Client: The target is a RelE/ParE family toxin of a type II toxin-antitoxin system from Planctomycetota: MSLPVVLGPRAQADLRDAFTWYEQQQAGLGRRCLADIGVTFRHIGLFPQGYQQVEGDVRAAPTHRFPYRVYYRLLANEVYVLGVLPDRTDPRHHQRRLARD

The starting nanobody, numbered sequentially, is: QVQLQESGGGLVQPGGSLRLSCAASGLLFIIYSIGWFRQAPGKEREFVAMIGGLTDTTDYADSVKGRFTISRDNGKNTVYLQMDSLKPEDTAVYYCAASNRLGGGNRRGESYYSWGQGTQVTVSS

A model of the two together, with the target as the first chain:
Amino acid sequence: MSLPVVLGPRAQADLRDAFTWYEQQQAGLGRRCLADIGVTFRHIGLFPQGYQQVEGDVRAAPTHRFPYRVYYRLLANEVYVLGVLPDRTDPRHHQRRLARD
Amino acid sequence: QVQLQESGGGLVQPGGSLRLSCAASGLLFIIYSIGWFRQAPGKEREFVAMIGGLTDTTDYADSVKGRFTISRDNGKNTVYLQMDSLKPEDTAVYYCAASNRLGGGNRRGESYYSWGQGTQVTVSS
């Protein structure tokens, strides 16, 4: 049985940011991004110890189609998502650097 | 966080239909599990139906299966409870609630952290 996945307040804000960014690029893309992140959440709930610890008891799982990492803790009876952050190759990251140049 | 407002309650005859709405003023209604609960006078609040965050999985109390349908319109940031074949025992204040706990099976009120103010449904001749 999968563990429930609980979103912390930072993770909720991160999901809003991801949605907003991709929805601004193309209508409907934000929903696809959140669906992809949701697949990763389901995998974490099924295999909470299947992803590498990256700092202390925090684990990180990559998303599949969109360039994000899900950071979480495995608690006694739940997965607690701390954040959902973009990878270095995120177009948002590249755009910011180009705009500064 | 999510702020919730119920609407659509009213007086209806037995056998009638009513559609409740739960509107969210927060970002991304899609990421929350949304539940409907009801409370009749002198009774404890009871679970009615829920729709899961991200997955739209649904769950219903046995007393409403086949008569009530929960759905979500993420473009309008709204969850609907379509109530058909209403009975006098459906009379209650109906509350919507939101949870950051994803997935189905979330029937306990303690799992929900944000609650609306409620809308009265009265089924009477």

Consultant: All structures and binding effects here are model predictions, not experimental findings.

Client: The binder's Leu27 has no steady contact, while its Asn100 hydrogen-bonds to the backbone of target Leu7. Is the Leu27Trp + Asn100Tyr mutant predicted to bind less well than the start?

Consultant: Yes, far less well, with no reliable placement on the target. Tyrosine may be too bulky beside that backbone, though either swap could be responsible.

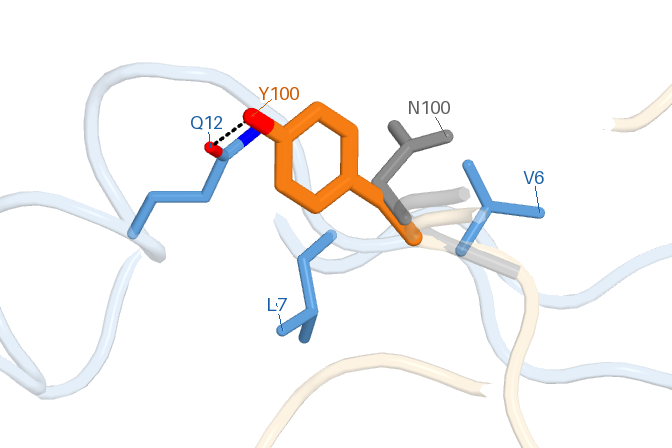
Asn100Tyr near target Val6, Leu7 and Gln12, with the old side chain gray, the new one orange and target residues blue. These views use one predicted model apiece and draw its polar contacts as dashes; a bond that most other predictions lack is treated as absent in the text.

Client: Tyr32 packs against and hydrogen-bonds to target Gln12, and Thr55 grazes target Arg42. Is Tyr32Ser + Thr55Leu likely to strengthen binding?

Consultant: No, it probably weakens it, and the docking becomes uncertain. Serine may be too short to replace the ring against Gln12.

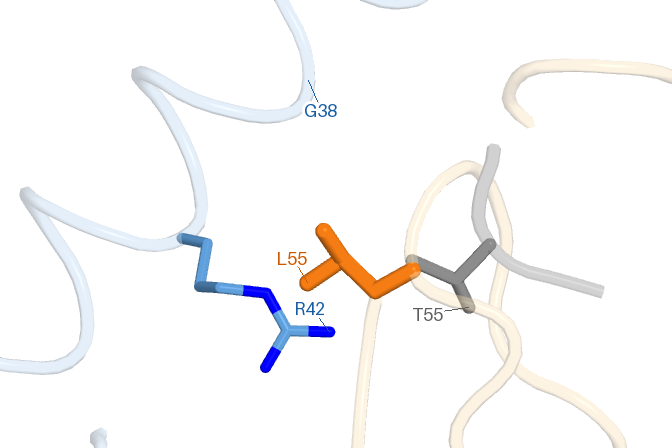
Thr55Leu near target Gly38 and Arg42.

Client: How would you classify Asn100Asp alone, at the residue bonded to target Leu7: enhancing, neutral or detrimental?

Consultant: Strongly detrimental in the prediction, with no dependable pose. Aspartate has asparagine's shape but adds a charge and cannot donate a side-chain hydrogen bond, so the amide itself probably matters.

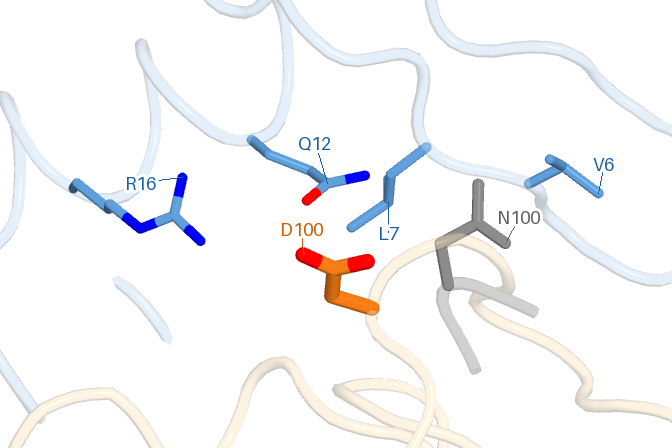
Asn100Asp near target Val6, Leu7, Gln12 and Arg16.

Client: Could Tyr32Glu, replacing the ring against target Gln12, give a tighter hold?

Consultant: No, the predicted hold is far looser and the placement unclear. Glutamate can accept hydrogen bonds, but presumably cannot supply tyrosine's flat packing surface.

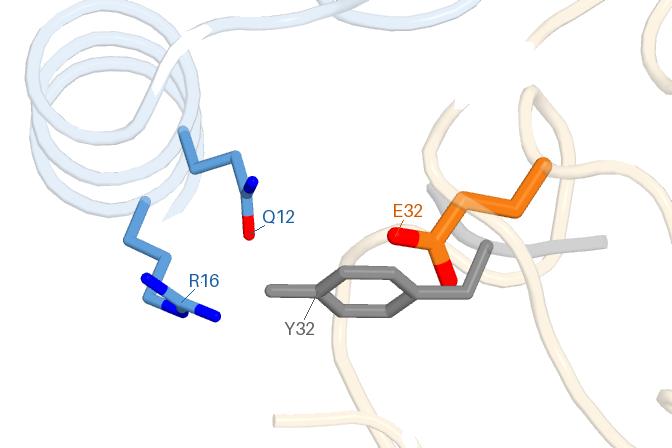
Tyr32Glu near target Gln12 and Arg16.

Client: Leu28 rests on target Phe19, Leu54 on target Phe41, and Asn100 bonds to target Leu7. Is the computed effect of Leu28Val + Leu54Ala + Asn100Gly on affinity positive, negative or null?

Consultant: Very negative, and no convincing complex forms. All three side chains shrink. Losing the amide at 100 is a plausible cause, but it isn't isolated here.

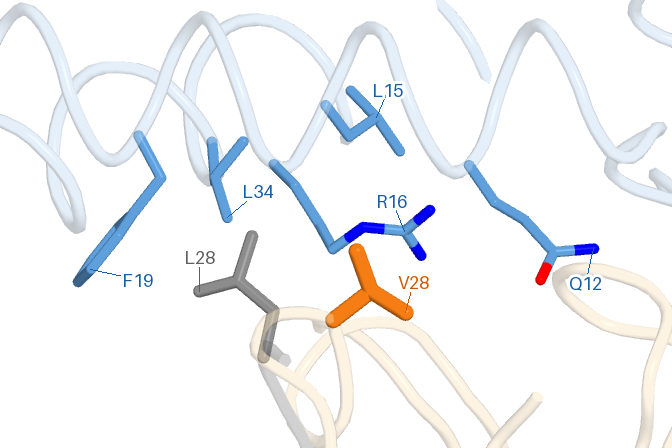
Leu28Val, laid onto the earlier design's pose, near target Leu15, Arg16 and Phe19.

Client: Ile31 touches target Leu15. Leu102 pairs its backbone with target Val5 and nestles against Val5, Leu7 and Phe41. Does Ile31Gln + Leu102Gln leave binding unchanged?

Consultant: No, predicted binding drops sharply, without a settled pose. Both swaps bring polar amides to greasy surfaces, where shedding water probably earns little in return.

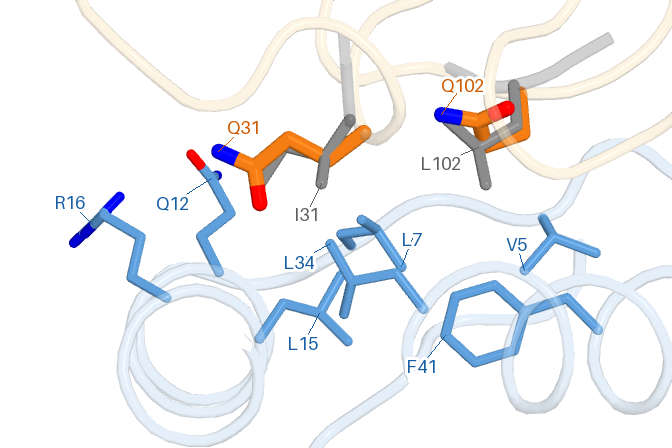
Ile31Gln and Leu102Gln near target Val5, Leu7, Leu15 and Phe41.

Client: Tyr32 meets target Gln12 and Leu54 target Phe41, while Arg101 lies on target Pro4 and Val6 and forms a salt bridge with Glu78. Should Tyr32Glu + Leu54Phe + Arg101Ala bind less well than the best design so far?

Consultant: Yes, far less well by prediction, with unreliable docking. Tyr32Glu does that alone, so this says little about the other swaps.

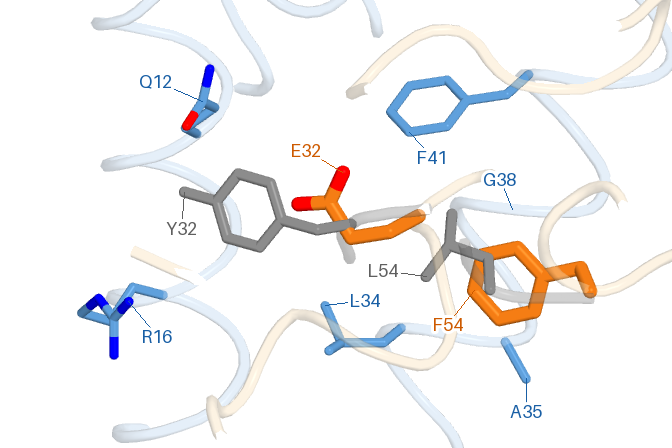
Tyr32Glu and Leu54Phe near target Gln12, Arg16, Leu34 and Phe41.

Client: Is Leu54Arg + Arg101Tyr, changing the residues on target Phe41 and on Pro4, Val6 and Glu78, likely to strengthen binding?

Consultant: No, it probably weakens it greatly, and the pose is unresolved. Arginine brings charge to a hydrophobic patch and tyrosine cannot form the salt bridge; either could hurt.

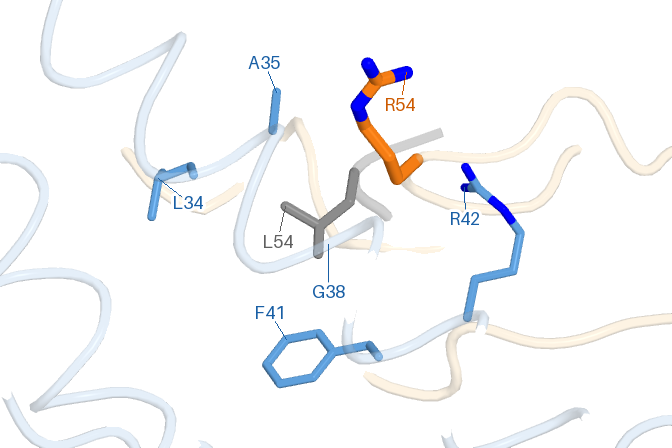
Leu54Arg near target Leu34, Phe41 and Arg42.

Client: Leu27Glu + Arg101Tyr alters a residue without steady contacts and the arginine on target Pro4, Val6 and Glu78. Enhancing, neutral or detrimental?

Consultant: Heavily detrimental as modelled, with no trustworthy placement. Arg101Tyr is shared with the previous mutant, which casts suspicion on it without proving the case.

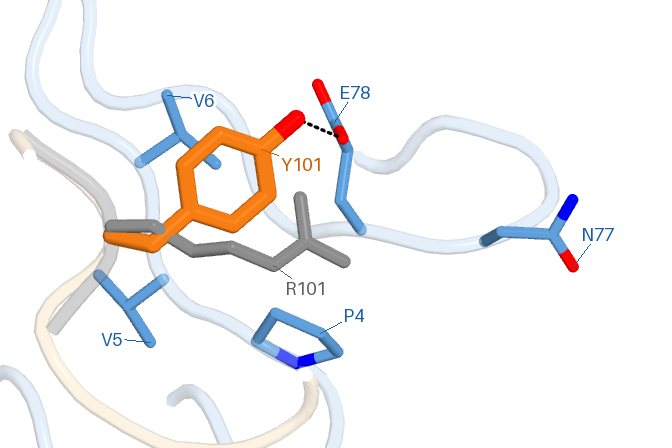
Arg101Tyr near target Pro4, Val6 and Glu78.

Client: Thr55 only brushes target Arg42. Could Thr55Asn tighten the hold?

Consultant: No, the predicted hold is looser. Asn55 makes no lasting contact, although the binder's Leu54 gains a backbone hydrogen bond to Arg42. Threonine's branching near the backbone may help shape this loop.

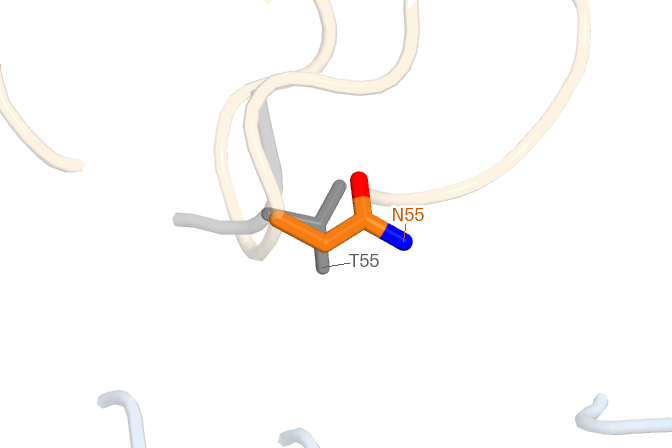
Thr55Asn, with the old binder laid onto the new pose and no target residue close enough to draw.

Client: Leu28 touches target Phe19, Leu54 target Phe41, and Leu102 target Val5, Leu7 and Phe41. Is the predicted effect of Leu28Pro + Leu54Ile + Leu102Val positive, negative or null?

Consultant: Strongly negative, and the binder finds no clear position. Reshaping three packing residues together may disturb the fit, but no single swap can be blamed.

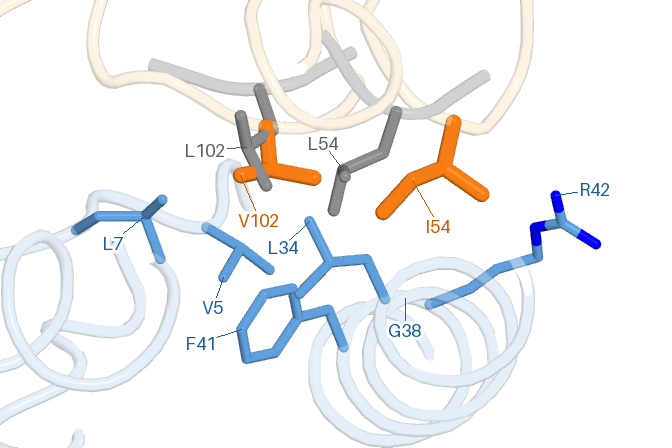
Leu54Ile and Leu102Val near target Val5, Leu7, Leu34 and Phe41.

Client: Thr55 skims target Arg42, Leu102 sits on target Val5, Leu7 and Phe41, and Gly103 has no steady partner. Does Thr55Val + Leu102Val + Gly103Ile leave binding unchanged?

Consultant: No, predicted binding goes up, making this the best design so far. Val55 and Val102 keep the old contacts. Ile103 adds backbone hydrogen bonding to Val5 and packs against Val5, Phe41 and Arg42, while the binder's Ile30 reaches target Arg31. Valine and isoleucine favor extended backbones, which may help CDR3 pair with the target's strand, though the swaps share the credit.

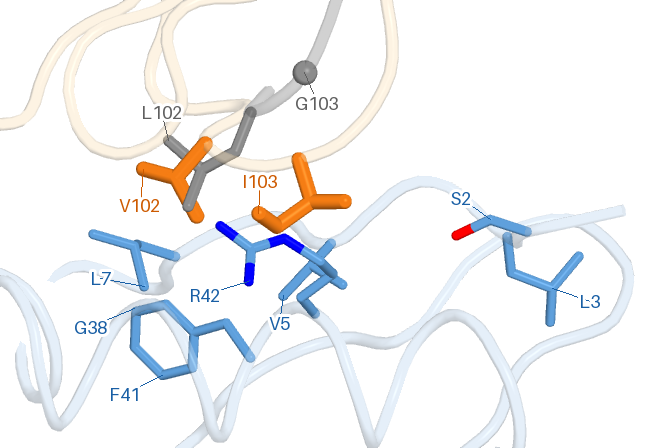
Leu102Val and Gly103Ile near target Val5, Leu7, Phe41 and Arg42.

Client: In that design, Ser33 has no steady contact and Leu54 leans on target Leu34 and Phe41. Is adding Ser33Thr + Leu54Val expected to make it bind less well?

Consultant: No, it is predicted to bind better, and both swaps carry forward. Val54 meets Gly38 and Phe41, and Thr33 stays off the target. The binder's Ile31 gains packing on target Arg16, and Tyr32 on Gln12. A compact valine may sit closer to the helix, though Thr33 could contribute indirectly.

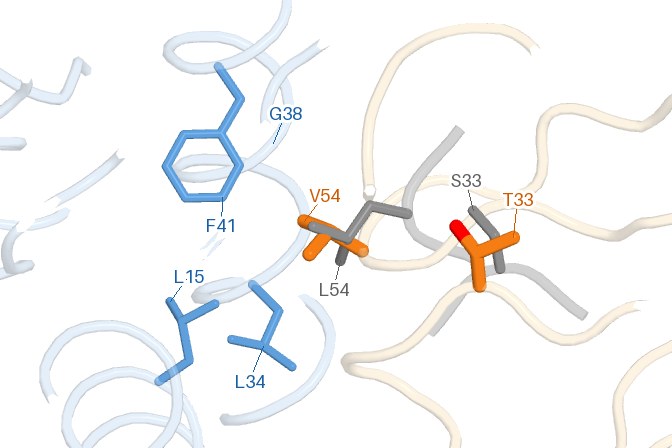
Ser33Thr and Leu54Val near target Leu15, Leu34, Gly38 and Phe41.

Client: Gly52 has no regular contact with the target. Is Gly52Ser likely to strengthen binding?

Consultant: Yes, likely, and it joins the best design so far. The contacts don't explain why: Ser52 has no steady partner either, and Ile31 loses target Arg16. Serine might stiffen CDR2.

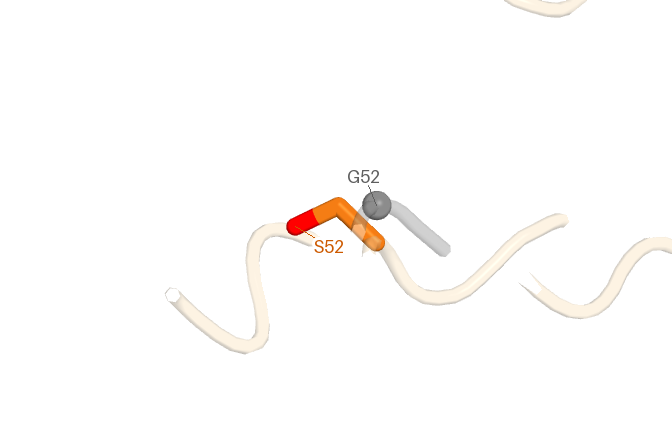
Gly52Ser, with no target residue close enough to draw.

Client: Arg101 now rests on target Pro4 and Val6. Val102 and Ile103 both grip target Val5 and Phe41, with Val102 also on Leu7 and Ile103 on Arg42. How would you classify Arg101Asn + Val102Ile + Ile103Val?

Consultant: Strongly detrimental to predicted affinity. The backbone pairing survives, but Asn101 misses Pro4, Val103 misses Arg42, and the binder's Leu28 leaves target Arg16. New hydrogen bonds from Tyr32 to Arg16 and from Val55's backbone to Arg42 apparently don't compensate. Side-chain reach may matter at 101 and 103.

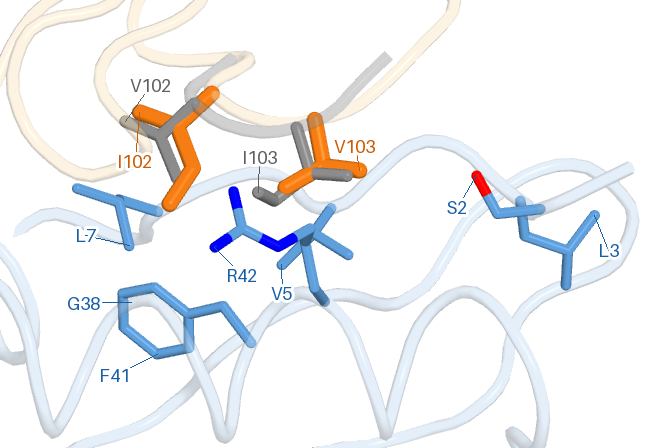
Val102Ile and Ile103Val near target Val5, Leu7, Phe41 and Arg42.

Client: Leu28 lies against target Arg16 and Phe19, while Phe29 has no steady contact. Could Leu28Pro + Phe29Ile give a tighter hold?

Consultant: No, the modelled hold stays similar, so neither swap is kept. Pro28 retains both contacts and Ile29 makes none, while Leu27 gains packing on target Arg16 and Asn100 on Leu7. Proline's nonpolar ring seems an adequate substitute here.

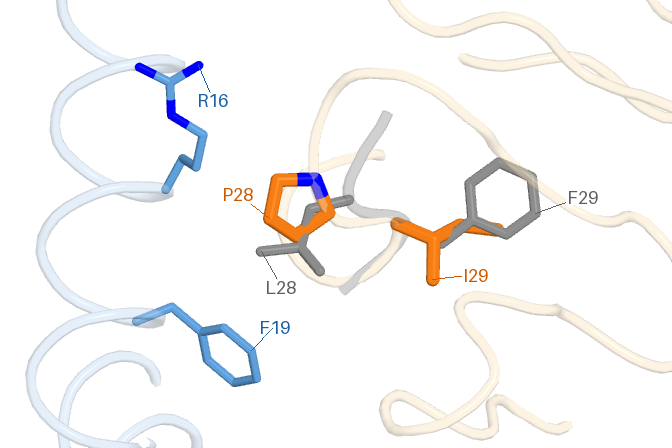
Leu28Pro and Phe29Ile near target Arg16 and Phe19.

Client: Which design is best overall?

Consultant: The one with Ser33Thr + Gly52Ser + Leu54Val + Thr55Val + Leu102Val + Gly103Ile, predicted to bind far better than the start through a confidently modelled interface: QVQLQESGGGLVQPGGSLRLSCAASGLLFIIYTIGWFRQAPGKEREFVAMISGVVDTTDYADSVKGRFTISRDNGKNTVYLQMDSLKPEDTAVYYCAASNRVIGGNRRGESYYSWGQGTQVTVSS

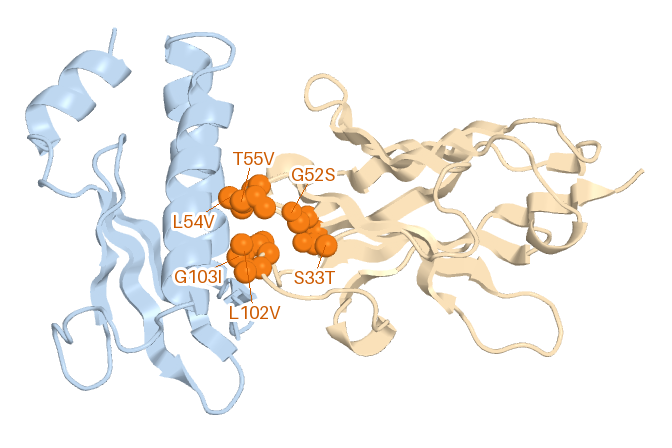
The final complex, target pale blue and binder pale orange, with side chains that differ from the start as orange spheres.

Client: What does this target want from a binder?

Consultant: The predictions favor a CDR3 that pairs backbones with the target's Val5 to Leu7 strand. That means asparagine at binder position 100, a long arginine at 101 over target Pro4 and Val6, and branched hydrophobic residues, Val102 and Ile103, against target Val5 and Phe41.

On the target's helices, they favor nonpolar packing: binder Leu28 and Ile30 on Phe19, Ile31 on Leu15, Val54 on Leu34 and Phe41, and Val55 by Gly38. Tyr32 supplies both a ring and a hydrogen bond for target Gln12, and Ser52 appears to help indirectly.

They disfavor acidic residues at 32 and 100 and asparagine at 55. On weaker evidence from combined swaps, avoid replacing Arg101 or putting polar side chains at 31, 54 and 102.